Designing an antibody Fv against a SepF homolog

Target, the cell division protein SepF homolog from Cyanophora paradoxa: MTFDYTNSFYNYDQYNNKKFDIVVLKPLKEEEIEYYLMQSLDALRINKAVVFNFEHIDYPLAQRILDSLAGATYALGGDKTCIREKLYFFVPKTVKLQAPNNETPSFF

Starting heavy and light chains, each numbered sequentially: VH: QVQLVESGGGVVRPGRSLRLSCAASGFSFSFSAMNWVRQAPGKGLEWVAYINILGSSKYYRDSVKGRFTISRDDSKNTLYLQMNSLRTEDTAVYYCARTHVSPDEETGELIRRLVWGLGTTVTVSS VL: DIVMTQSPLSLSVTPGEPASISCRSSQSSLNEDLNKYFDWYLQKPGHSPQLLIYLVSNRLSGVPDRFSGSGSGTEYTLKISRVEAEDVGVYYCMQDTDDRYTFGQGTKLEIK

Computed backbone of the complex, before any changes:
Amino acid sequence: MTFDYTNSFYNYDQYNNKKFDIVVLKPLKEEEIEYYLMQSLDALRINKAVVFNFEHIDYPLAQRILDSLAGATYALGGDKTCIREKLYFFVPKTVKLQAPNNETPSFF
Amino acid sequence: QVQLVESGGGVVRPGRSLRLSCAASGFSFSFSAMNWVRQAPGKGLEWVAYINILGSSKYYRDSVKGRFTISRDDSKNTLYLQMNSLRTEDTAVYYCARTHVSPDEETGELIRRLVWGLGTTVTVSS
Amino acid sequence: DIVMTQSPLSLSVTPGEPASISCRSSQSSLNEDLNKYFDWYLQKPGHSPQLLIYLVSNRLSGVPDRFSGSGSGTEYTLKISRVEAEDVGVYYCMQDTDDRYTFGQGTKLEIK
Repeated sequence: MTFDYTNSFYNYDQYNNKKFDIVVLKPLKEEEIEYYLMQSLDALRINKAVVFNFEHIDYPLAQRILDSLAGATYALGGDKTCIREKLYFFVPKTVKLQAPNNETPSFF
Repeated sequence: QVQLVESGGGVVRPGRSLRLSCAASGFSFSFSAMNWVRQAPGKGLEWVAYINILGSSKYYRDSVKGRFTISRDDSKNTLYLQMNSLRTEDTAVYYCARTHVSPDEETGELIRRLVWGLGTTVTVSS
Repeated sequence: DIVMTQSPLSLSVTPGEPASISCRSSQSSLNEDLNKYFDWYLQKPGHSPQLLIYLVSNRLSGVPDRFSGSGSGTEYTLKISRVEAEDVGVYYCMQDTDDRYTFGQGTKLEIK
């Protein structure tokens, strides 16, 4: 999980240094939330971006998950943006995020 | 490791009340739906109640509606079952059960299963 | 309320012989997604119930391949191709419909 700098002779398989991974998560039921929250946190920890779709999750629980992911993302040096209602993009510290001026509030 | 430890069982007369508690550890309790399931002596398993993650949705088997109340305190990682107006047919071992979702190691399909405590015994008798 | 009816309620099997347990739901779902939340549990003597089969036919990791599940609609079956001594206990079917769980009555498996 950690970057290993040592003794790699790069050959054709160098795409790992340039690879940008995005994990797209869409819980279908409320009970899946714990799993997908854990997957989101694990992804951000290893510098993968997360698209989290709350489409099937009622607003109060969606806000709790959003607050948790936003807090963790901030602590890891990352950023987030609302793509649309119940659709959020979280990026790790290695990604610069440019977003429109009219963002929705992150706490609702 | 996941632990669910029930307490509050005992022997009571019909019409009395008991409050069961379930102390949870080893998982994110505040993001888990929770259940009570019971088993009368020599009988099968019987689901009793469900509470969702927020505690905003609670469901009960018909025979306990109006008498039992499921609740949760996420700050204490504790699930509760308040049992009022107890009847002899409520005699059972009561299990706390977590609704857990995880992927199958081989197929990647999400498994939805109940993860059980050891139970606490409730006896309602004259 | 949905009623899950298991048959037989008691089963006595010689070791090495097959066993079959059926479960009928009182309610057929018109929605195929709802039908697939059908599980089998084993409660060994003195233990909490443990999942064996989920989503009708999938064995949980660590469950021996002598266990298999099948079914659709209102009819479901658990089969054990060769019963072993450690298989004794009570088998339950369980259906999850709208976060309400329904268990069958249980089938007690014993060794002759």

Every structure and binding outcome here is computed, not measured.

1. Problem: Would heavy S28N and P103A improve the starting design, our first template?

Solution: Probably not; predicted binding looks unchanged. In CDR-H1, heavy Ser28 rests against target Glu34 and makes a backbone hydrogen bond to it, whereas Asn only grazes it. In CDR-H3, heavy Ala103 meets target Tyr35 just as Pro does. The template stays.

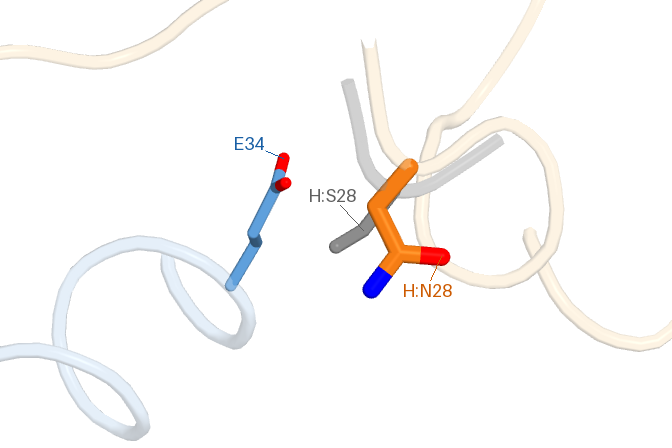
Heavy S28N beside target Glu34, with the old side chain gray, the new one orange and the target blue. In every panel, a dashed line is a polar contact in that particular model; the description keeps to bonds found in a majority of the models.

2. Problem: Is heavy P103A with light D96N an improvement over the template?

Solution: Yes, a predicted improvement, and it becomes the template. Heavy Ala103 keeps its contact with target Tyr35, which heavy Val101 now joins. In CDR-L3, light Asp96 skims target Lys29, while Asn skims Glu31 too. Removing a negative charge near that glutamate may help, though the light swap is not tested alone.

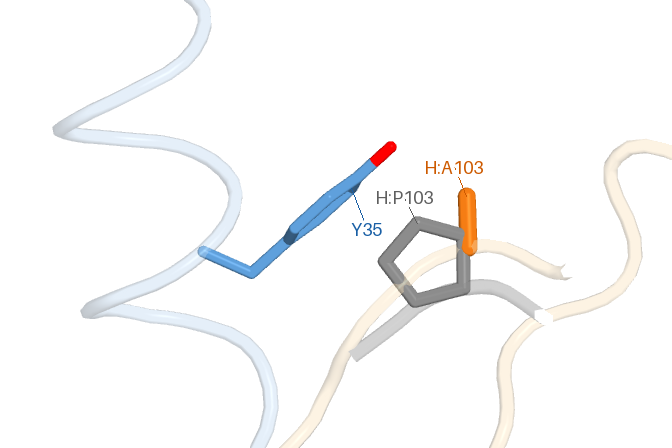
Heavy P103A beside target Tyr35.

3. Problem: Are heavy N52S and T99V together beneficial, detrimental or neutral?

Solution: Beneficial, by prediction, and both are kept. In CDR-H2, heavy Ser52 has much less contact with target Glu30 than Asn does, while heavy Val99 lies against target Glu31 like Thr. The binder shifts, and heavy Tyr50 gains a hydrogen bond to Glu30. The smaller serine may let the loops settle differently.

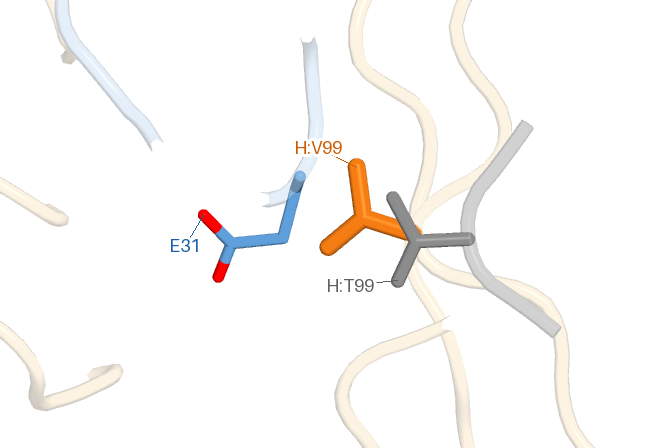
Heavy T99V beside target Glu31.

4. Problem: What affinity change is expected from heavy Y50G, V99R and R112Y with light Y101K?

Solution: A predicted decrease, so the template stays. Heavy Arg99 and light Lys101 form salt bridges with target Glu31 in a shifted pose. However, heavy Gly50 loses the hydrogen bond to target Glu30, and heavy Tyr112 trades bridges to target Glu31 and Glu32 for a hydrogen bond to Glu32. The new charge pairs apparently fail to compensate.

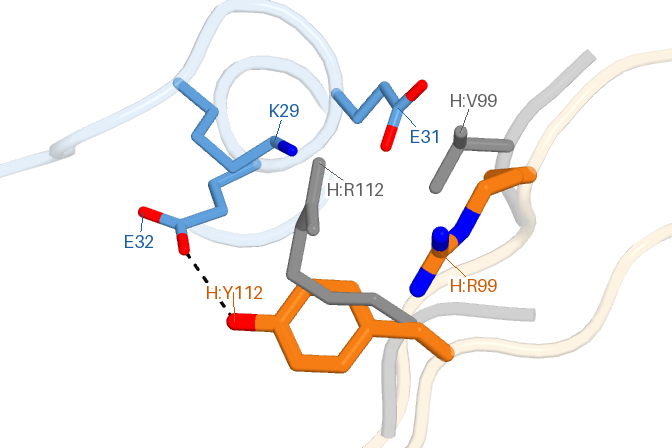
Heavy R112Y and V99R with target Lys29, Glu31 and Glu32.

5. Problem: Were the binder to carry light D33E and F38L, how would it fare?

Solution: Likely on par with the template, which stays. Both sit in CDR-L1. Light Asp33 brushes target Leu28, Glu finds no lasting partner, and light position 38 has none with either side chain. The pose moves, but these positions seem peripheral.

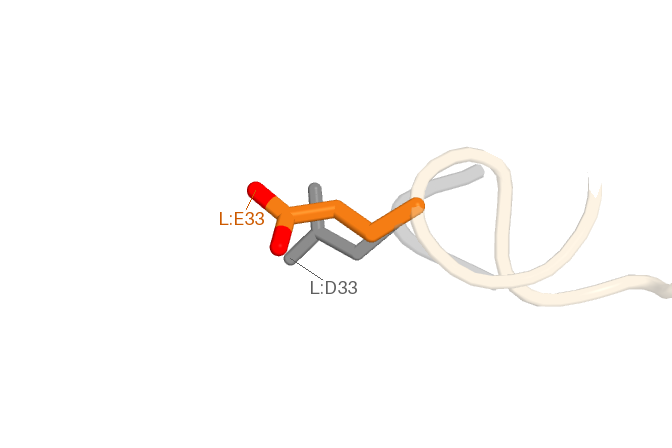
Light D33E, with the old binder overlaid on the new pose and no target residue near enough to draw.

6. Problem: Is the candidate with heavy S30D and F31N predicted to be the better binder?

Solution: No, it is predicted to be probably worse and is set aside. Heavy Phe31 nestles against target Glu34, Leu37, Arg64 and Ile65, whereas Asn offers only a hydrogen bond to Glu34. Heavy Asp30 also loses serine's backbone bond to Arg64. Uncovering a partly hydrophobic patch is a plausible cost.

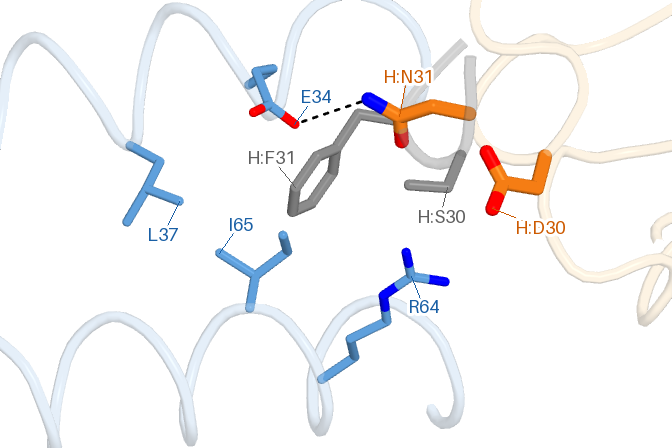
Heavy F31N and S30D with target Glu34, Leu37, Arg64 and Ile65.

7. Problem: Would heavy S57N and V101M make the binder better?

Solution: Probably not; it looks worse in the model, and neither is kept. Heavy position 57 only grazes target Asp58 either way. Heavy Met101 adds target Tyr36 to valine's partners, Glu32 and Tyr35, but heavy Ala103 loses Tyr35 and heavy Arg112 approaches the similarly charged target Lys29. The longer side chain may disturb its neighbours.

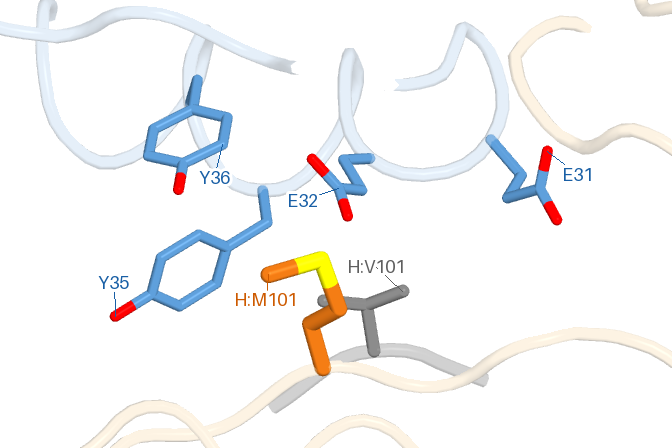
Heavy V101M with target Glu31, Glu32, Tyr35 and Tyr36.

8. Problem: Do heavy V101K and R112K with light Y37M and D98Q improve on the template?

Solution: No, they are a large predicted step backward and are dropped. In the template, heavy Val101 touches target Glu32 and Tyr35, heavy Arg112 bridges target Glu31 and Glu32, and light Tyr37 and Asp98 hydrogen-bond to target Glu32 and Lys29 respectively. The candidate cannot be placed reliably on the target, so its contacts cannot identify a culprit.

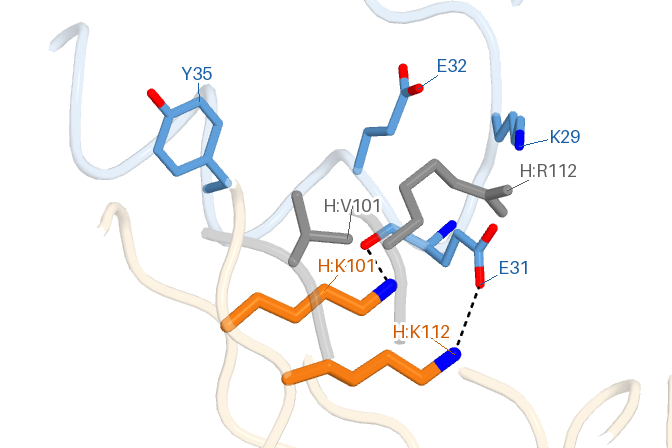
Heavy V101K and R112K with target Lys29, Glu31, Glu32 and Tyr35.

9. Problem: Are heavy Y50F and L54F with light N96Y and D98R beneficial, detrimental or neutral?

Solution: Strongly detrimental, by prediction, so the template stands. Heavy Phe50 lacks the hydroxyl for bonding to target Glu30, and heavy Phe54 loses leucine's contact with target Pro60. Both light positions give up backbone hydrogen bonds to target Lys29 as the pose shifts. These losses presumably outweigh light Arg98's new bond to target His56.

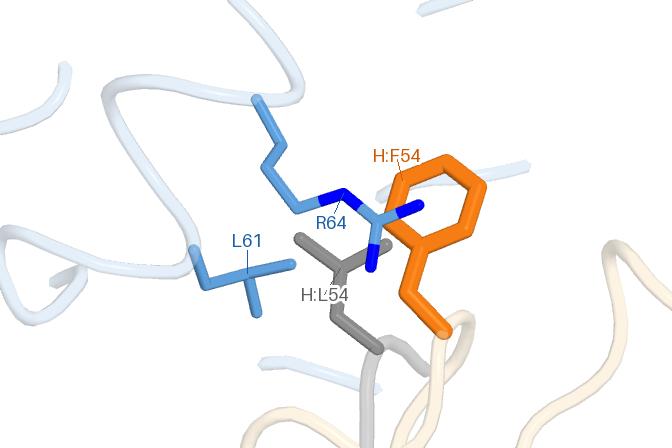
Heavy L54F with target Leu61 and Arg64, the old binder overlaid on the new pose.

10. Problem: What affinity change is expected from heavy S52Y with light Y101K?

Solution: A large predicted decrease, and neither is kept. Heavy Tyr52 presses on target Glu30, which Ser hardly reaches, and light Lys101 turns a hydrogen bond with target Glu31 into a salt bridge. Those local gains do not explain the result. The bulky ring may displace nearby loops, since heavy Ser30 loses its backbone bond to target Arg64.

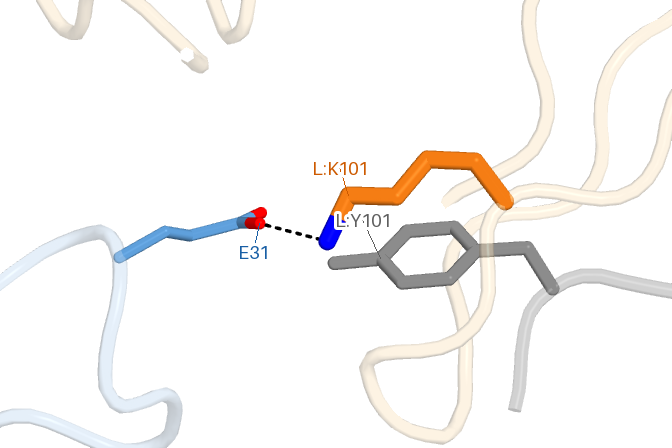
Light Y101K beside target Glu31.

11. Problem: Were the binder to carry light T97A and Y101R, how would it fare?

Solution: Likely slightly better, and this candidate becomes the template. Light Arg101 replaces tyrosine's hydrogen bond to target Glu31 with a salt bridge, while light position 97 skims target Lys29 before and after. Pairing with the acidic side chain is a plausible source of the small gain.

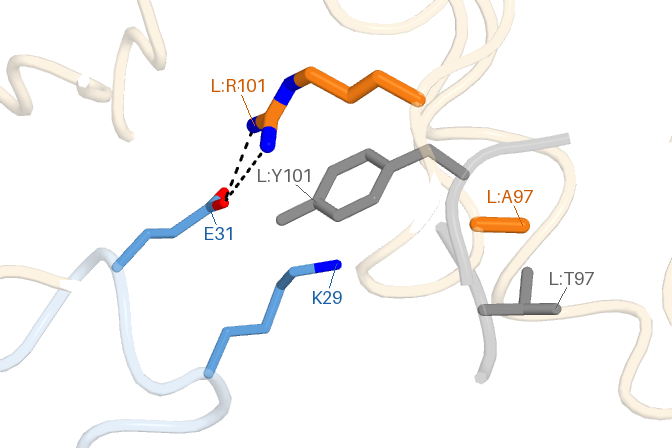
Light Y101R and T97A with target Lys29 and Glu31.

12. Problem: Is the candidate with heavy S28N and D104S predicted to be the better binder?

Solution: No, it is predicted comparable, and the template stays. Heavy Asn28 remains against target Glu34 without serine's backbone hydrogen bond, suggesting that this bond matters little. Heavy position 104, in CDR-H3, has no lasting target contact as Asp or Ser.

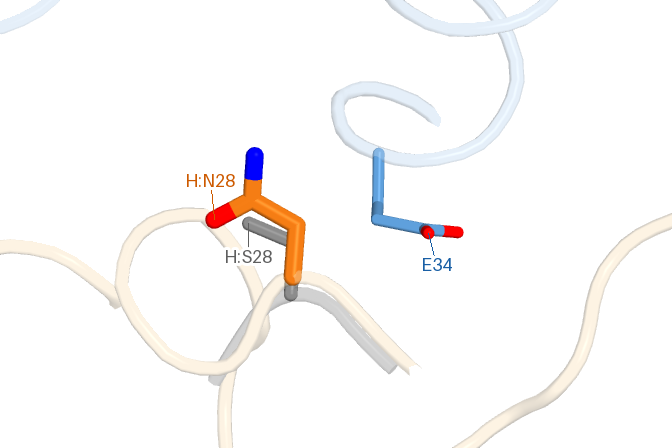
Heavy S28N beside target Glu34.

13. Problem: Would heavy A33I, S57K and D104S with light D99P make the binder better?

Solution: Probably, yes; predicted binding improves, and all four enter the template. Heavy Ile33 lies against target Glu30 and Glu31, where Ala merely brushes Glu30. Heavy Lys57 reaches target Asp58 for a salt bridge that Ser cannot make. The other two positions have no steady partner before or after, so added packing and charge pairing are the likeliest explanation.

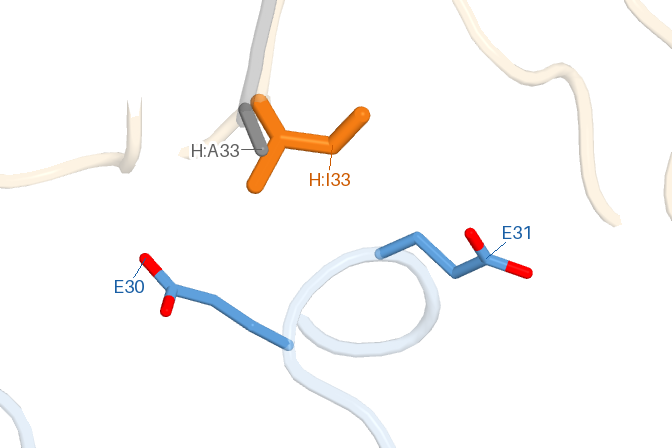
Heavy A33I with target Glu30 and Glu31.

14. Problem: Do heavy S28P, I33A and S56N with light N96T improve on the template?

Solution: No, they are a slight predicted step backward and are dropped. Heavy Ala33 gives up isoleucine's packing against target Glu30 and Glu31, and light Thr96 loses a hydrogen bond to Glu31. Heavy Pro28, lacking an amide hydrogen, touches target Glu34 without the backbone bond. Heavy position 56 stays out of contact. Any of the losses could contribute.

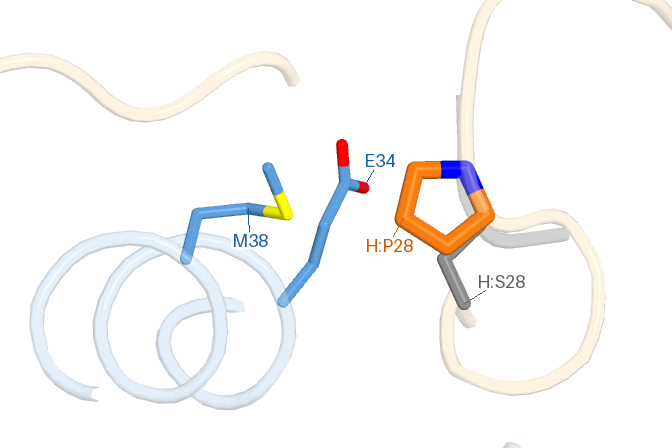
Heavy S28P with target Glu34 and Met38.

15. Problem: Are heavy S28V, L110R and R112Y with light D98Y beneficial, detrimental or neutral?

Solution: Neutral, by prediction, so the template stays. Heavy Tyr112 replaces salt bridges to target Glu31 and Glu32 with packing and a hydrogen bond. Heavy Arg110 gives up leucine's packing on target Tyr35 and Tyr36, but bridges Glu32 and bonds to Tyr36, perhaps compensating. Heavy Val28 preserves serine's contacts, while light Tyr98 leaves target Lys29.

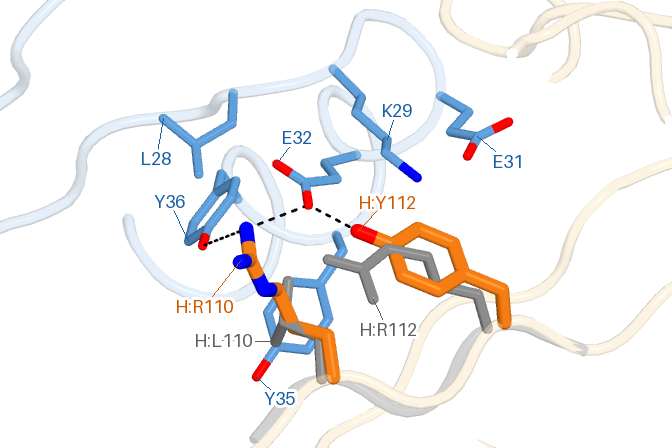
Heavy L110R and R112Y with target Lys29, Glu31, Glu32, Tyr35 and Tyr36.

16. Problem: What affinity change is expected from heavy V101F with light N96Y?

Solution: None to speak of is predicted, and neither is kept. Heavy Phe101 extends valine's contact with target Tyr35 to Glu31 and Glu32, but heavy Val99 loses Glu31. Light Tyr96 exchanges a hydrogen bond to Glu31 for a backbone bond to target Lys29. Gains and losses seem to cancel.

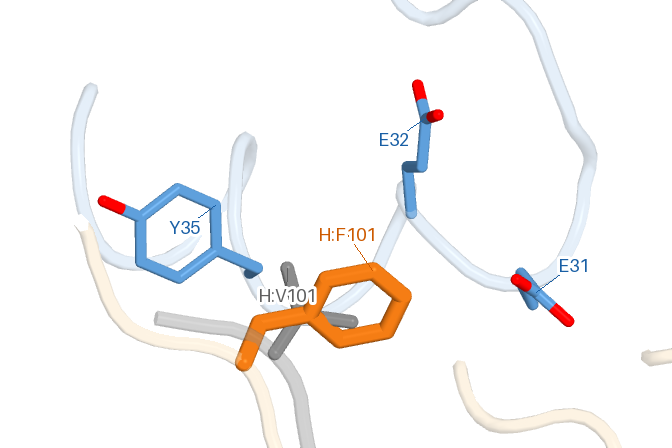
Heavy V101F with target Glu31, Glu32 and Tyr35.

17. Problem: Were the binder to carry heavy R112Y and light R101N, how would it fare?

Solution: Likely worse than the template, which stays. Heavy Tyr112 lies against target Lys29, Glu31 and Glu32 and bonds to Glu32, while light Asn101 loses touch with Glu31. Both arginines' salt bridges disappear. Unlike candidate 15, this one supplies no replacement positive charge, which may explain the difference.

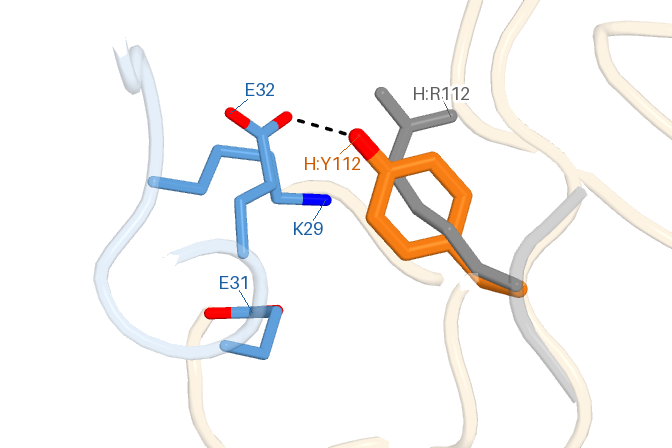
Heavy R112Y with target Lys29, Glu31 and Glu32.

18. Problem: Is the candidate with heavy S32R and S52H predicted to be the better binder?

Solution: No, it is predicted far worse and is dropped. Where the serines make only glancing contact, heavy Arg32 bridges target Glu34 and heavy His52 bonds to target Glu30. Yet heavy Ser28 loses Glu34 and heavy Leu54 loses target Pro60. As in candidate 10, crowding at heavy position 52 is plausible, though neither candidate isolates it.

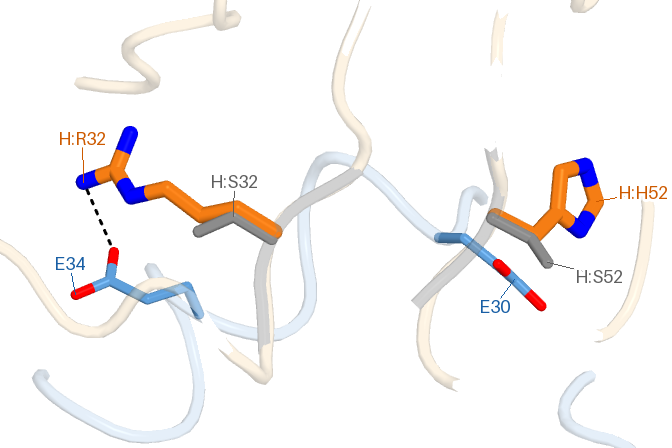
Heavy S32R and S52H with target Glu30 and Glu34.

The best design is candidate 13, predicted to bind far better than the start, with a confidently modelled interface. It carries heavy A33I, N52S, S57K, T99V, P103A and D104S, and light D96N, T97A, D99P and Y101R.

Its sequence: VH: QVQLVESGGGVVRPGRSLRLSCAASGFSFSFSIMNWVRQAPGKGLEWVAYISILGSKKYYRDSVKGRFTISRDDSKNTLYLQMNSLRTEDTAVYYCARVHVSASEETGELIRRLVWGLGTTVTVSS VL: DIVMTQSPLSLSVTPGEPASISCRSSQSSLNEDLNKYFDWYLQKPGHSPQLLIYLVSNRLSGVPDRFSGSGSGTEYTLKISRVEAEDVGVYYCMQNADPRRTFGQGTKLEIK

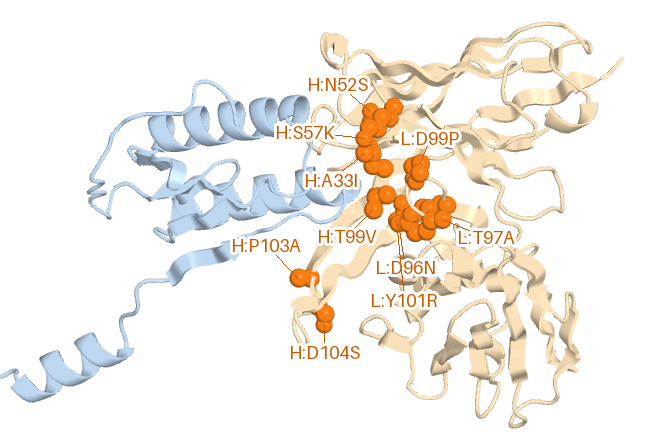
The final complex, with the target pale blue, the binder pale orange and side chains that differ from the start as orange spheres.

The predictions favor well-placed positive charges facing the target's acids: heavy Arg112 at Glu31 and Glu32, light Arg101 at Glu31, heavy Arg98 at Glu34 and heavy Lys57 at Asp58. Heavy Asp74 supplies the opposite pairing at target Arg64.

They also favor hydrophobic cover on the target's helices. Aromatic heavy Phe31 covers target Leu37 and Ile65, heavy Ile53 and Leu54 meet target Leu61, and heavy Val101 and Leu110 meet target Tyr35. Branched heavy Ile33 and Val99 lie against target Glu31, which neutral, polar light Asn96 hydrogen-bonds.

Although these lessons come from combined swaps, the predictions argue against bulk at heavy position 52, against removing the arginines around target Glu31 without replacement, and probably against a small polar residue at heavy position 31. An extra salt bridge does not ensure a predicted gain when existing contacts are lost along the way.